On the type 3 secretion system pilotin of Pseudomonas aeruginosa, the nanobody covers a patch of strands and loops rich in glycine and aliphatic residues, interspersed with charged ones. All structures and binding effects described here are computed, not measured.

Target sequence: QPAPMSPKVTVGGSVGGVSLQARQAQLRLRLYAVVQGRMQTIAERRYRVSGLPLRYAFDLEVDRLEGEALYLRTELSWVGVAAVQASAWQQVAAGVDERVRLVRRDCFPNCTAARPEERSGND

Starting nanobody: QVQLVESGGGLVQPGGSLRLSCVASGFSLSSPFTFLMGWFRQAPGKEREGLSRILSSGGDYTSYSDSVKGRFTISRDNAKNTVYLQMNSLKPEDTAVYYCARMAGLGLSSTDVDYWGQGTQVTVSS

Computed backbone of the complex, before any changes:
Amino acid sequence: QPAPMSPKVTVGGSVGGVSLQARQAQLRLRLYAVVQGRMQTIAERRYRVSGLPLRYAFDLEVDRLEGEALYLRTELSWVGVAAVQASAWQQVAAGVDERVRLVRRDCFPNCTAARPEERSGND
Amino acid sequence: QVQLVESGGGLVQPGGSLRLSCVASGFSLSSPFTFLMGWFRQAPGKEREGLSRILSSGGDYTSYSDSVKGRFTISRDNAKNTVYLQMNSLKPEDTAVYYCARMAGLGLSSTDVDYWGQGTQVTVSS
Repeated sequence: QPAPMSPKVTVGGSVGGVSLQARQAQLRLRLYAVVQGRMQTIAERRYRVSGLPLRYAFDLEVDRLEGEALYLRTELSWVGVAAVQASAWQQVAAGVDERVRLVRRDCFPNCTAARPEERSGND
Repeated sequence: QVQLVESGGGLVQPGGSLRLSCVASGFSLSSPFTFLMGWFRQAPGKEREGLSRILSSGGDYTSYSDSVKGRFTISRDNAKNTVYLQMNSLKPEDTAVYYCARMAGLGLSSTDVDYWGQGTQVTVSS
């Protein structure tokens, strides 16, 4: 029989703030912890959506993670188009219904660059 | 609005016991978004020290700092929205203000705390 799983906490909430205007989109949510002054990705979720809001959740193992605050990067792109159209970056907490309000790029909805090079600290 | 109210502190002799309670309002320990609750303390002239954590729901996880392991026990009663700290074998160095906390992060550091309680004084003295 399976061993008991490590205890987990939940980071979750909703993503909204833009209209998809009946287009299919992909949301990429990356959860980070700061370790020794550097952001490290600790979880990632991808969703295909045709409308917002989207409910999301990460279940995080307590024993694996020590220390500092959690941050969430959310990126919206159209299915078949690599370029990010809207995004958000925010500190998050376990146990809180964390609303993500996407901010459109100036080129929305027709962004063509795969990823802005001026974003520092990502990845 | 989130509030955490501690009680059960007081004066106790070395070797004695106390049980602290922390009643939460503005959120539920039974929330489907699982989190950690913690106990901290601050002695005069010292930094606030993390002591123990407990999972709000969904399992029986607890953890303890080395300074209190074996002497203190954290527990909860979700029907009463309350977290407890049973303190046994108390020593003069346990004298401090004790704080309940709702944790945002995953460590046992003050930077992992989302909301602090009001605090309750514990004095261990002959």

Numbering runs sequentially along each chain rather than following an antibody scheme. Each candidate mutates the working design, the best nanobody so far.

## Candidate 1

F33->S + T34->V + G107->T alters CDR1 and CDR3. Binder F33 lies against target T10, G12 and G95 to D97, T34 touches target V9 and hydrogen-bonds to T10, and G107 grazes target G67. Predicted affinity is lower. No reliable pose emerges to show which mutation is responsible.

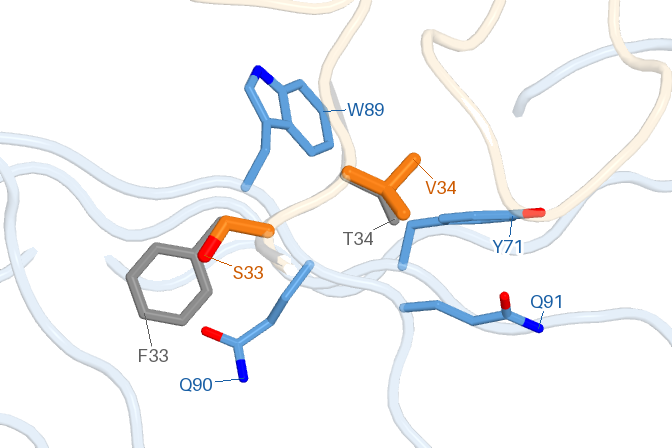
T34->V + F33->S, with the old binder laid onto the new pose near target Y71 and W89 (old side chains gray, new orange, target blue). Throughout, dashed lines are the polar contacts of just the one model drawn; the discussion ignores those that don't recur across predictions.

## Candidate 2

F33->L + T34->K + D112->K changes the same CDR1 pair, plus an aspartate that brushes target G67 and E68. This is a better predicted binder and becomes the working design.

Binder L33 keeps target T10, G95 and D97, K34 makes backbone hydrogen bonds with target T10 and G95, and K112 meets target E68 and A69. Replacing a negative charge with a positive one beside E68 plausibly helps, though no mutation is isolated.

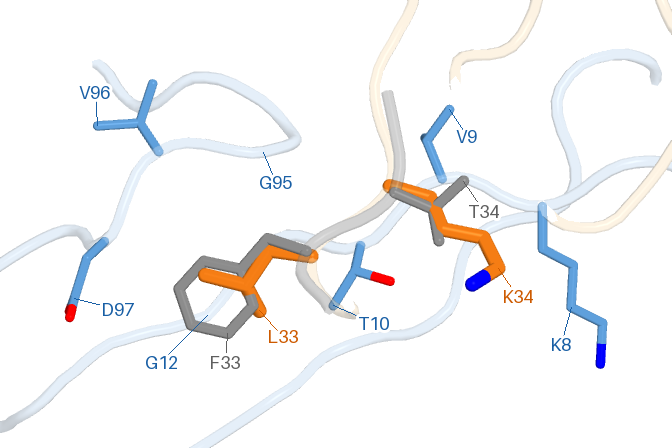
F33->L + T34->K beside target V9, T10, G95 and D97.

## Candidate 3

F35->M replaces a CDR1 ring resting on target A94 and G95. Predicted affinity is essentially unchanged, and F35 stays. Methionine keeps only G95, but new CDR3 contacts with target G67, E68 and A94 may compensate.

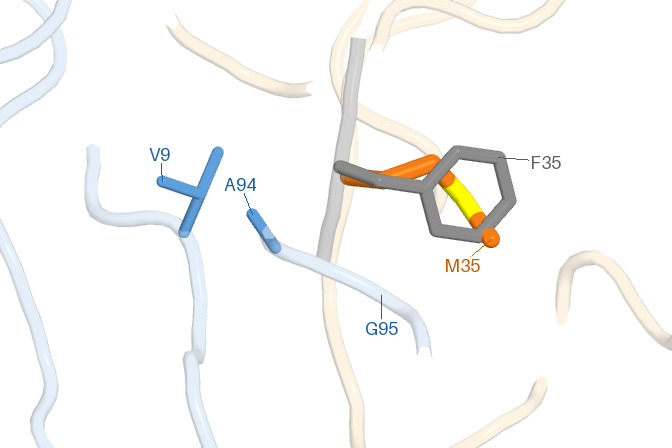
F35->M with target V9, A94 and G95.

## Candidate 4

Y61->W + L106->F enlarges a CDR2 residue touching target P7 and V62 and a CDR3 residue touching target L65. Predicted affinity is higher, and both mutations carry forward.

The pose shifts, with binder W61 on target P7 and binder F106 on target L65. The larger aromatics may fit these nonpolar spots better, although neither gains a contact partner.

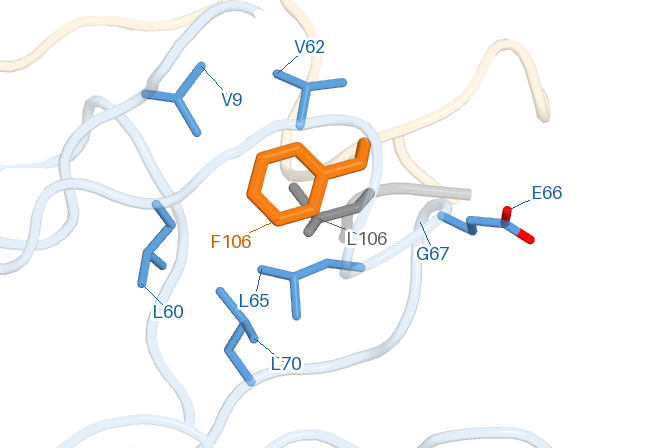
L106->F among target V9, V62, L65 and L70.

## Candidate 5

K112->N neutralizes the lysine lying against target E68. The result is a poorer predicted binder. In a shifted pose, asparagine hydrogen-bonds to the backbone of target E68 and A69, while hydrogen bonds to target T10 and G95 are lost elsewhere. A positive charge seems to suit this acidic spot better.

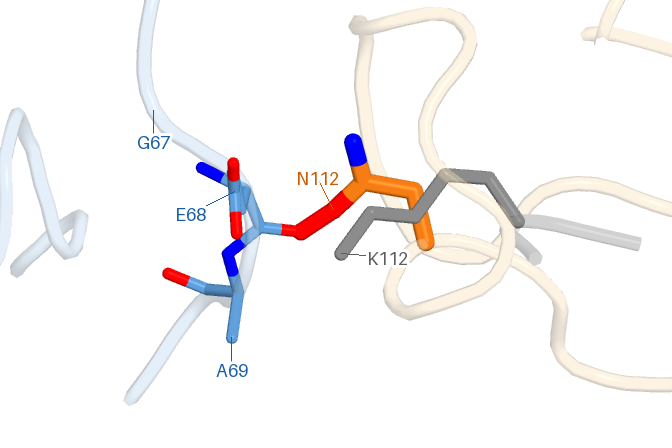
K112->N next to target G67, E68 and A69.

## Candidate 6

P32->H replaces a CDR1 proline that only skims target T10. Predicted affinity is lower. Histidine makes a backbone hydrogen bond to T10, but the pose moves and binder R102 loses its bond to target G95. Proline's rigidity may help hold the loop in shape.

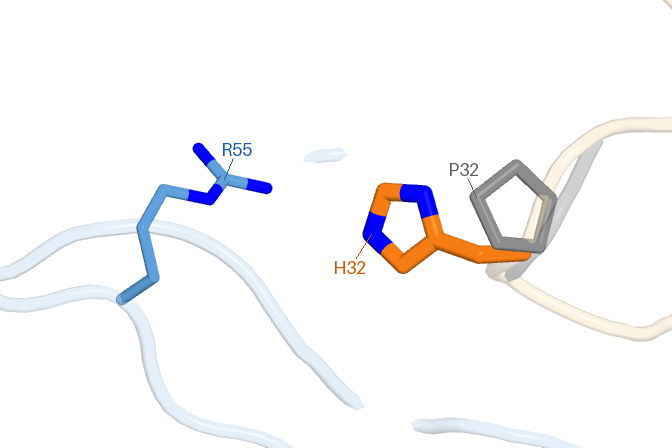
P32->H with target R55.

## Candidate 7

L33->F restores the starting residue where leucine now contacts target T10, G12, G95 and D97. It gives a better predicted binder, which becomes the working design.

The ring keeps those partners and adds target G13 and V96. Glycines leave their backbone exposed, and a flat aromatic face probably covers it better than a branched side chain can.

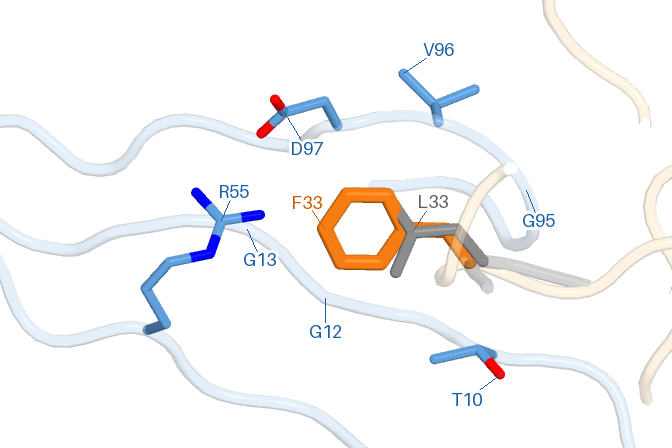
L33->F amid target T10, G12, G13 and G95 to D97.

## Candidate 8

F33->N + F106->L removes that ring and another, now in marginal contact with target L70. Predicted affinity is far lower, and the binder cannot be placed reliably. Either lost ring could be responsible.

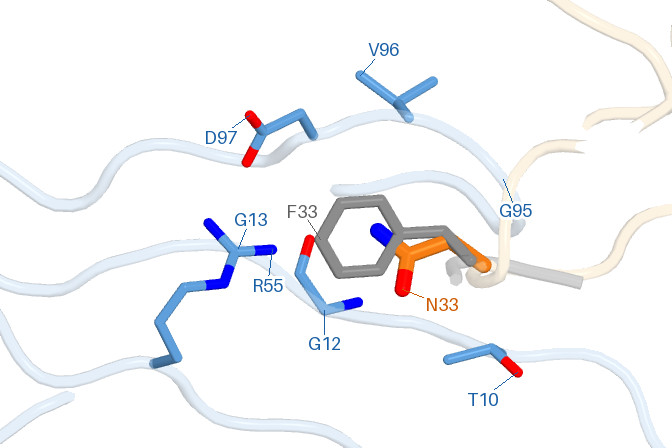
F33->N with target T10, G12, G13 and V96.

## Candidate 9

In F33->K + K34->N + G107->T, the outgoing ring covers the glycine-rich patch, the lysine touches target V9 and bonds to T10, and the glycine grazes target G67. This is a much poorer predicted binder. With no dependable pose, the cause is unclear, though losing the ring is a plausible contributor.

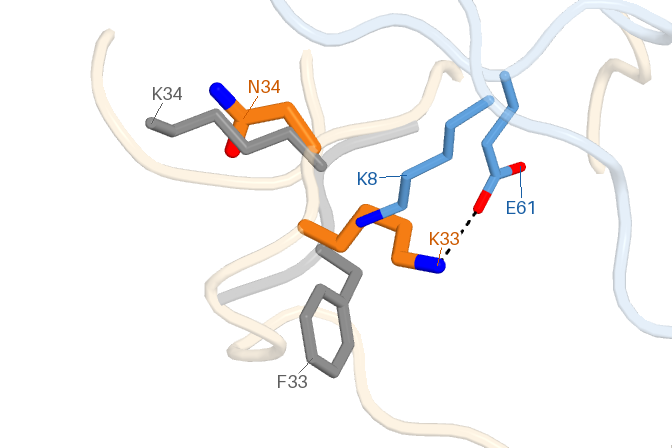
F33->K + K34->N, with the old binder overlaid on the new pose near target K8 and E61.

## Candidate 10

F35->Y + L36->Y changes CDR1 neighbors, the first against target G95 and the second against target P7 and V62. Predicted affinity is much lower, and the pose is uncertain. Added hydroxyls, or extra bulk at binder position 36, may fit this largely nonpolar surface badly.

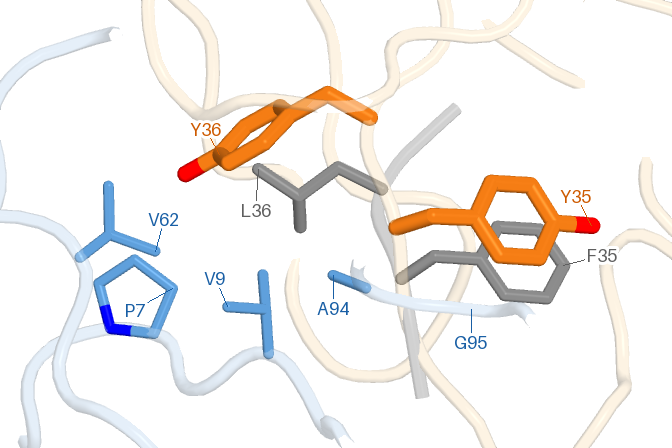
F35->Y + L36->Y beside target P7, V62 and G95.

## Candidate 11

F33->V changes only the residue spanning target T10, G12, G13 and G95 to D97. A far poorer predicted binder results, without a trustworthy pose. Valine is nonpolar too, so hydrophobicity alone appears insufficient, and the patch probably needs the ring's reach and flatness.

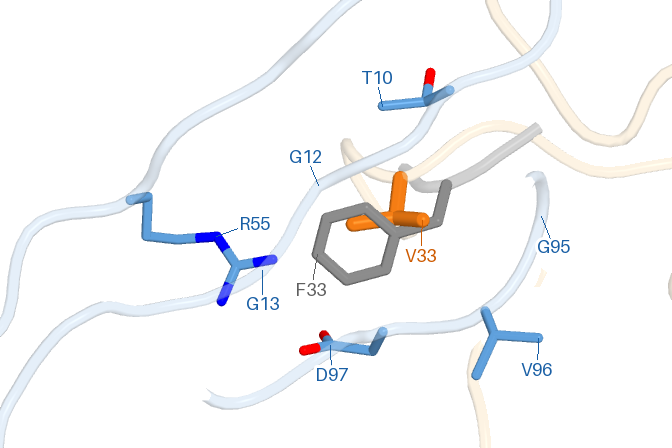
F33->V with target G12, G13, G95 and V96.

## Candidate 12

F106->L + L108->W alters two CDR3 residues at target L70, which F106 brushes and L108 rests against. Predicted affinity is far lower.

In a shifted pose, binder L106 reaches target V9, V62 and L65, while binder W108 only skims target E66. Binder R53 gains a salt bridge to E66, but binder F33 loses target G13 and V96, and binder L36 loses target P7. Reshaping CDR3 seems to unseat CDR1.

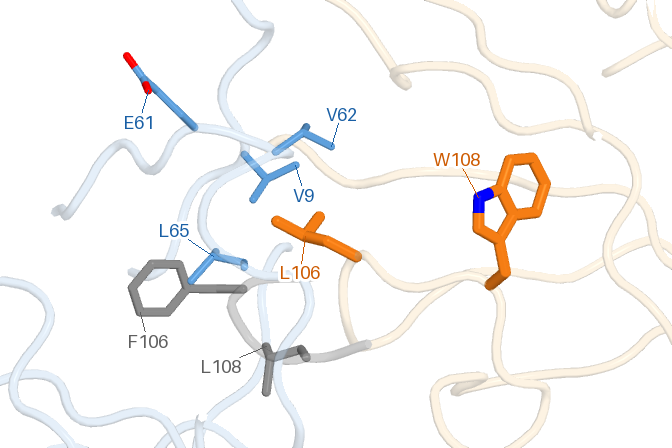
F106->L + L108->W, with the old binder superposed on the new pose by target V9, V62 and L65.

## Candidate 13

G105->L adds a side chain where CDR3 lightly touches target A94. The candidate is a much poorer predicted binder.

Leucine finds target L65, E68 and L70, but the pose shifts, and CDR1 loses contacts with target P7 and V96 and a hydrogen bond to T10. Glycine's small size or flexibility may let both loops settle at once.

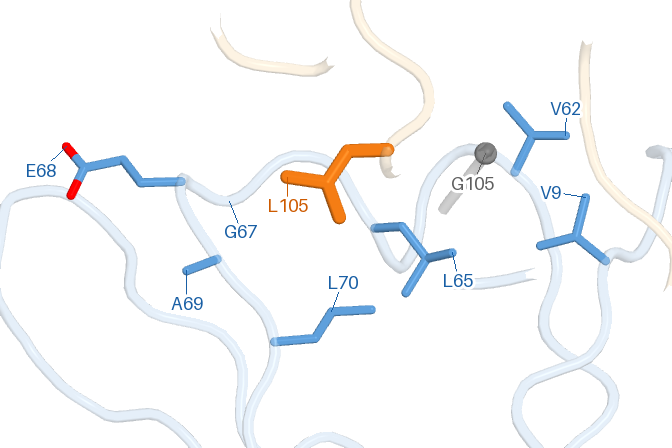
G105->L among target L65, E68 and L70.

## Candidate 14

G105->L + F106->R + L108->Q replaces the glycine near target A94 and both nonpolar residues by target L70. Predicted affinity is far lower, with no credible pose. G105->L is already costly alone, so the effect of the polar mutations cannot be separated.

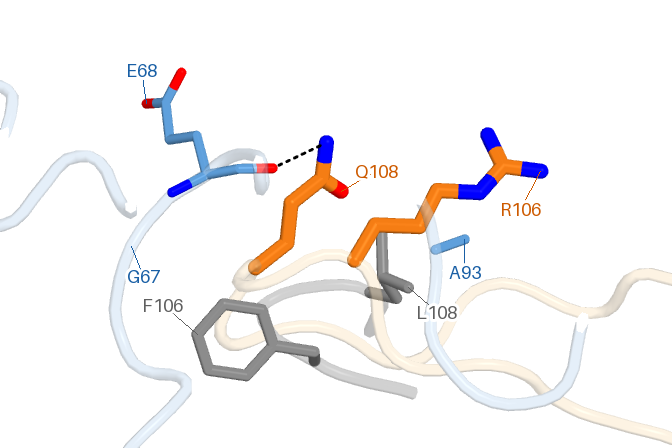
F106->R + L108->Q, with the old binder laid over the new pose near target G67, E68 and A93.

## Candidate 15

F33->D + R102->L exchanges the ring on the glycine-rich patch and a CDR3 arginine skimming target A94 to V96. This makes a far poorer predicted binder, whose placement is unresolved. Aspartate lacks the ring and might be repelled by target D97, though losing the arginine may also matter.

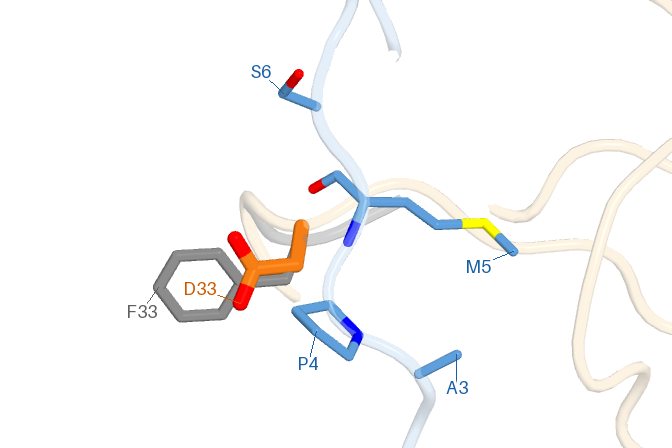
F33->D, with the old binder overlaid on the new pose beside target A3 to S6.

## Candidate 16

W61->Y + F106->L reverses candidate 4. Binder W61 now touches target P7 and hydrogen-bonds to the backbone of target M5, while binder F106 grazes target L70. Predicted affinity is much lower, and no reliable pose is found. The pair again appears to matter, but their separate contributions remain unknown.

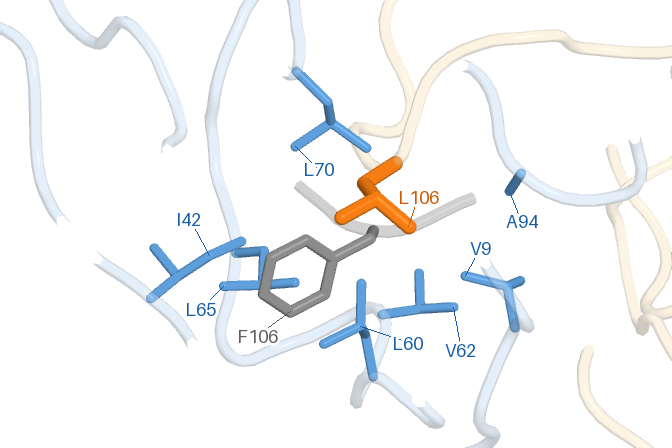
F106->L with target V9, V62, L65 and L70.

## What the predictions favor

The best design is candidate 7: QVQLVESGGGLVQPGGSLRLSCVASGFSLSSPFKFLMGWFRQAPGKEREGLSRILSSGGDWTSYSDSVKGRFTISRDNAKNTVYLQMNSLKPEDTAVYYCARMAGFGLSSTKVDYWGQGTQVTVSS

It carries T34->K + Y61->W + L106->F + D112->K. Its predicted affinity is far higher than the starting nanobody's, and its interface is modelled with moderate confidence.

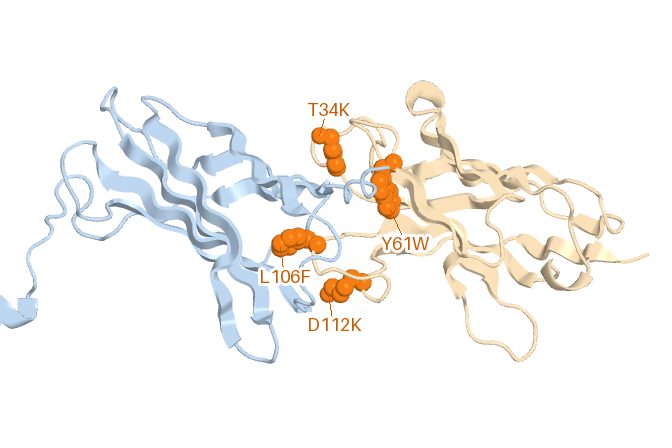
The final complex, with the target pale blue, the binder pale orange and side chains that differ from the start as orange spheres.

The predictions most clearly favor a flat aromatic at binder position 33, over the target's glycine-rich patch: phenylalanine beats leucine and far outdoes valine. Beside it, binder K34 pairs its backbone with target T10, position 35 accepts phenylalanine or methionine, and L36 covers target P7 and V62.

Elsewhere in the binder, they favor W61 and F106 together, nonpolar L108 against target L70, and a positive charge at 112 near target E68. P32 and G105 are best kept, probably for loop shape. The predictions argue against small or polar residues at 33, paired tyrosines at 35 and 36, and CDR3 bulk that gains local contacts at the expense of CDR1.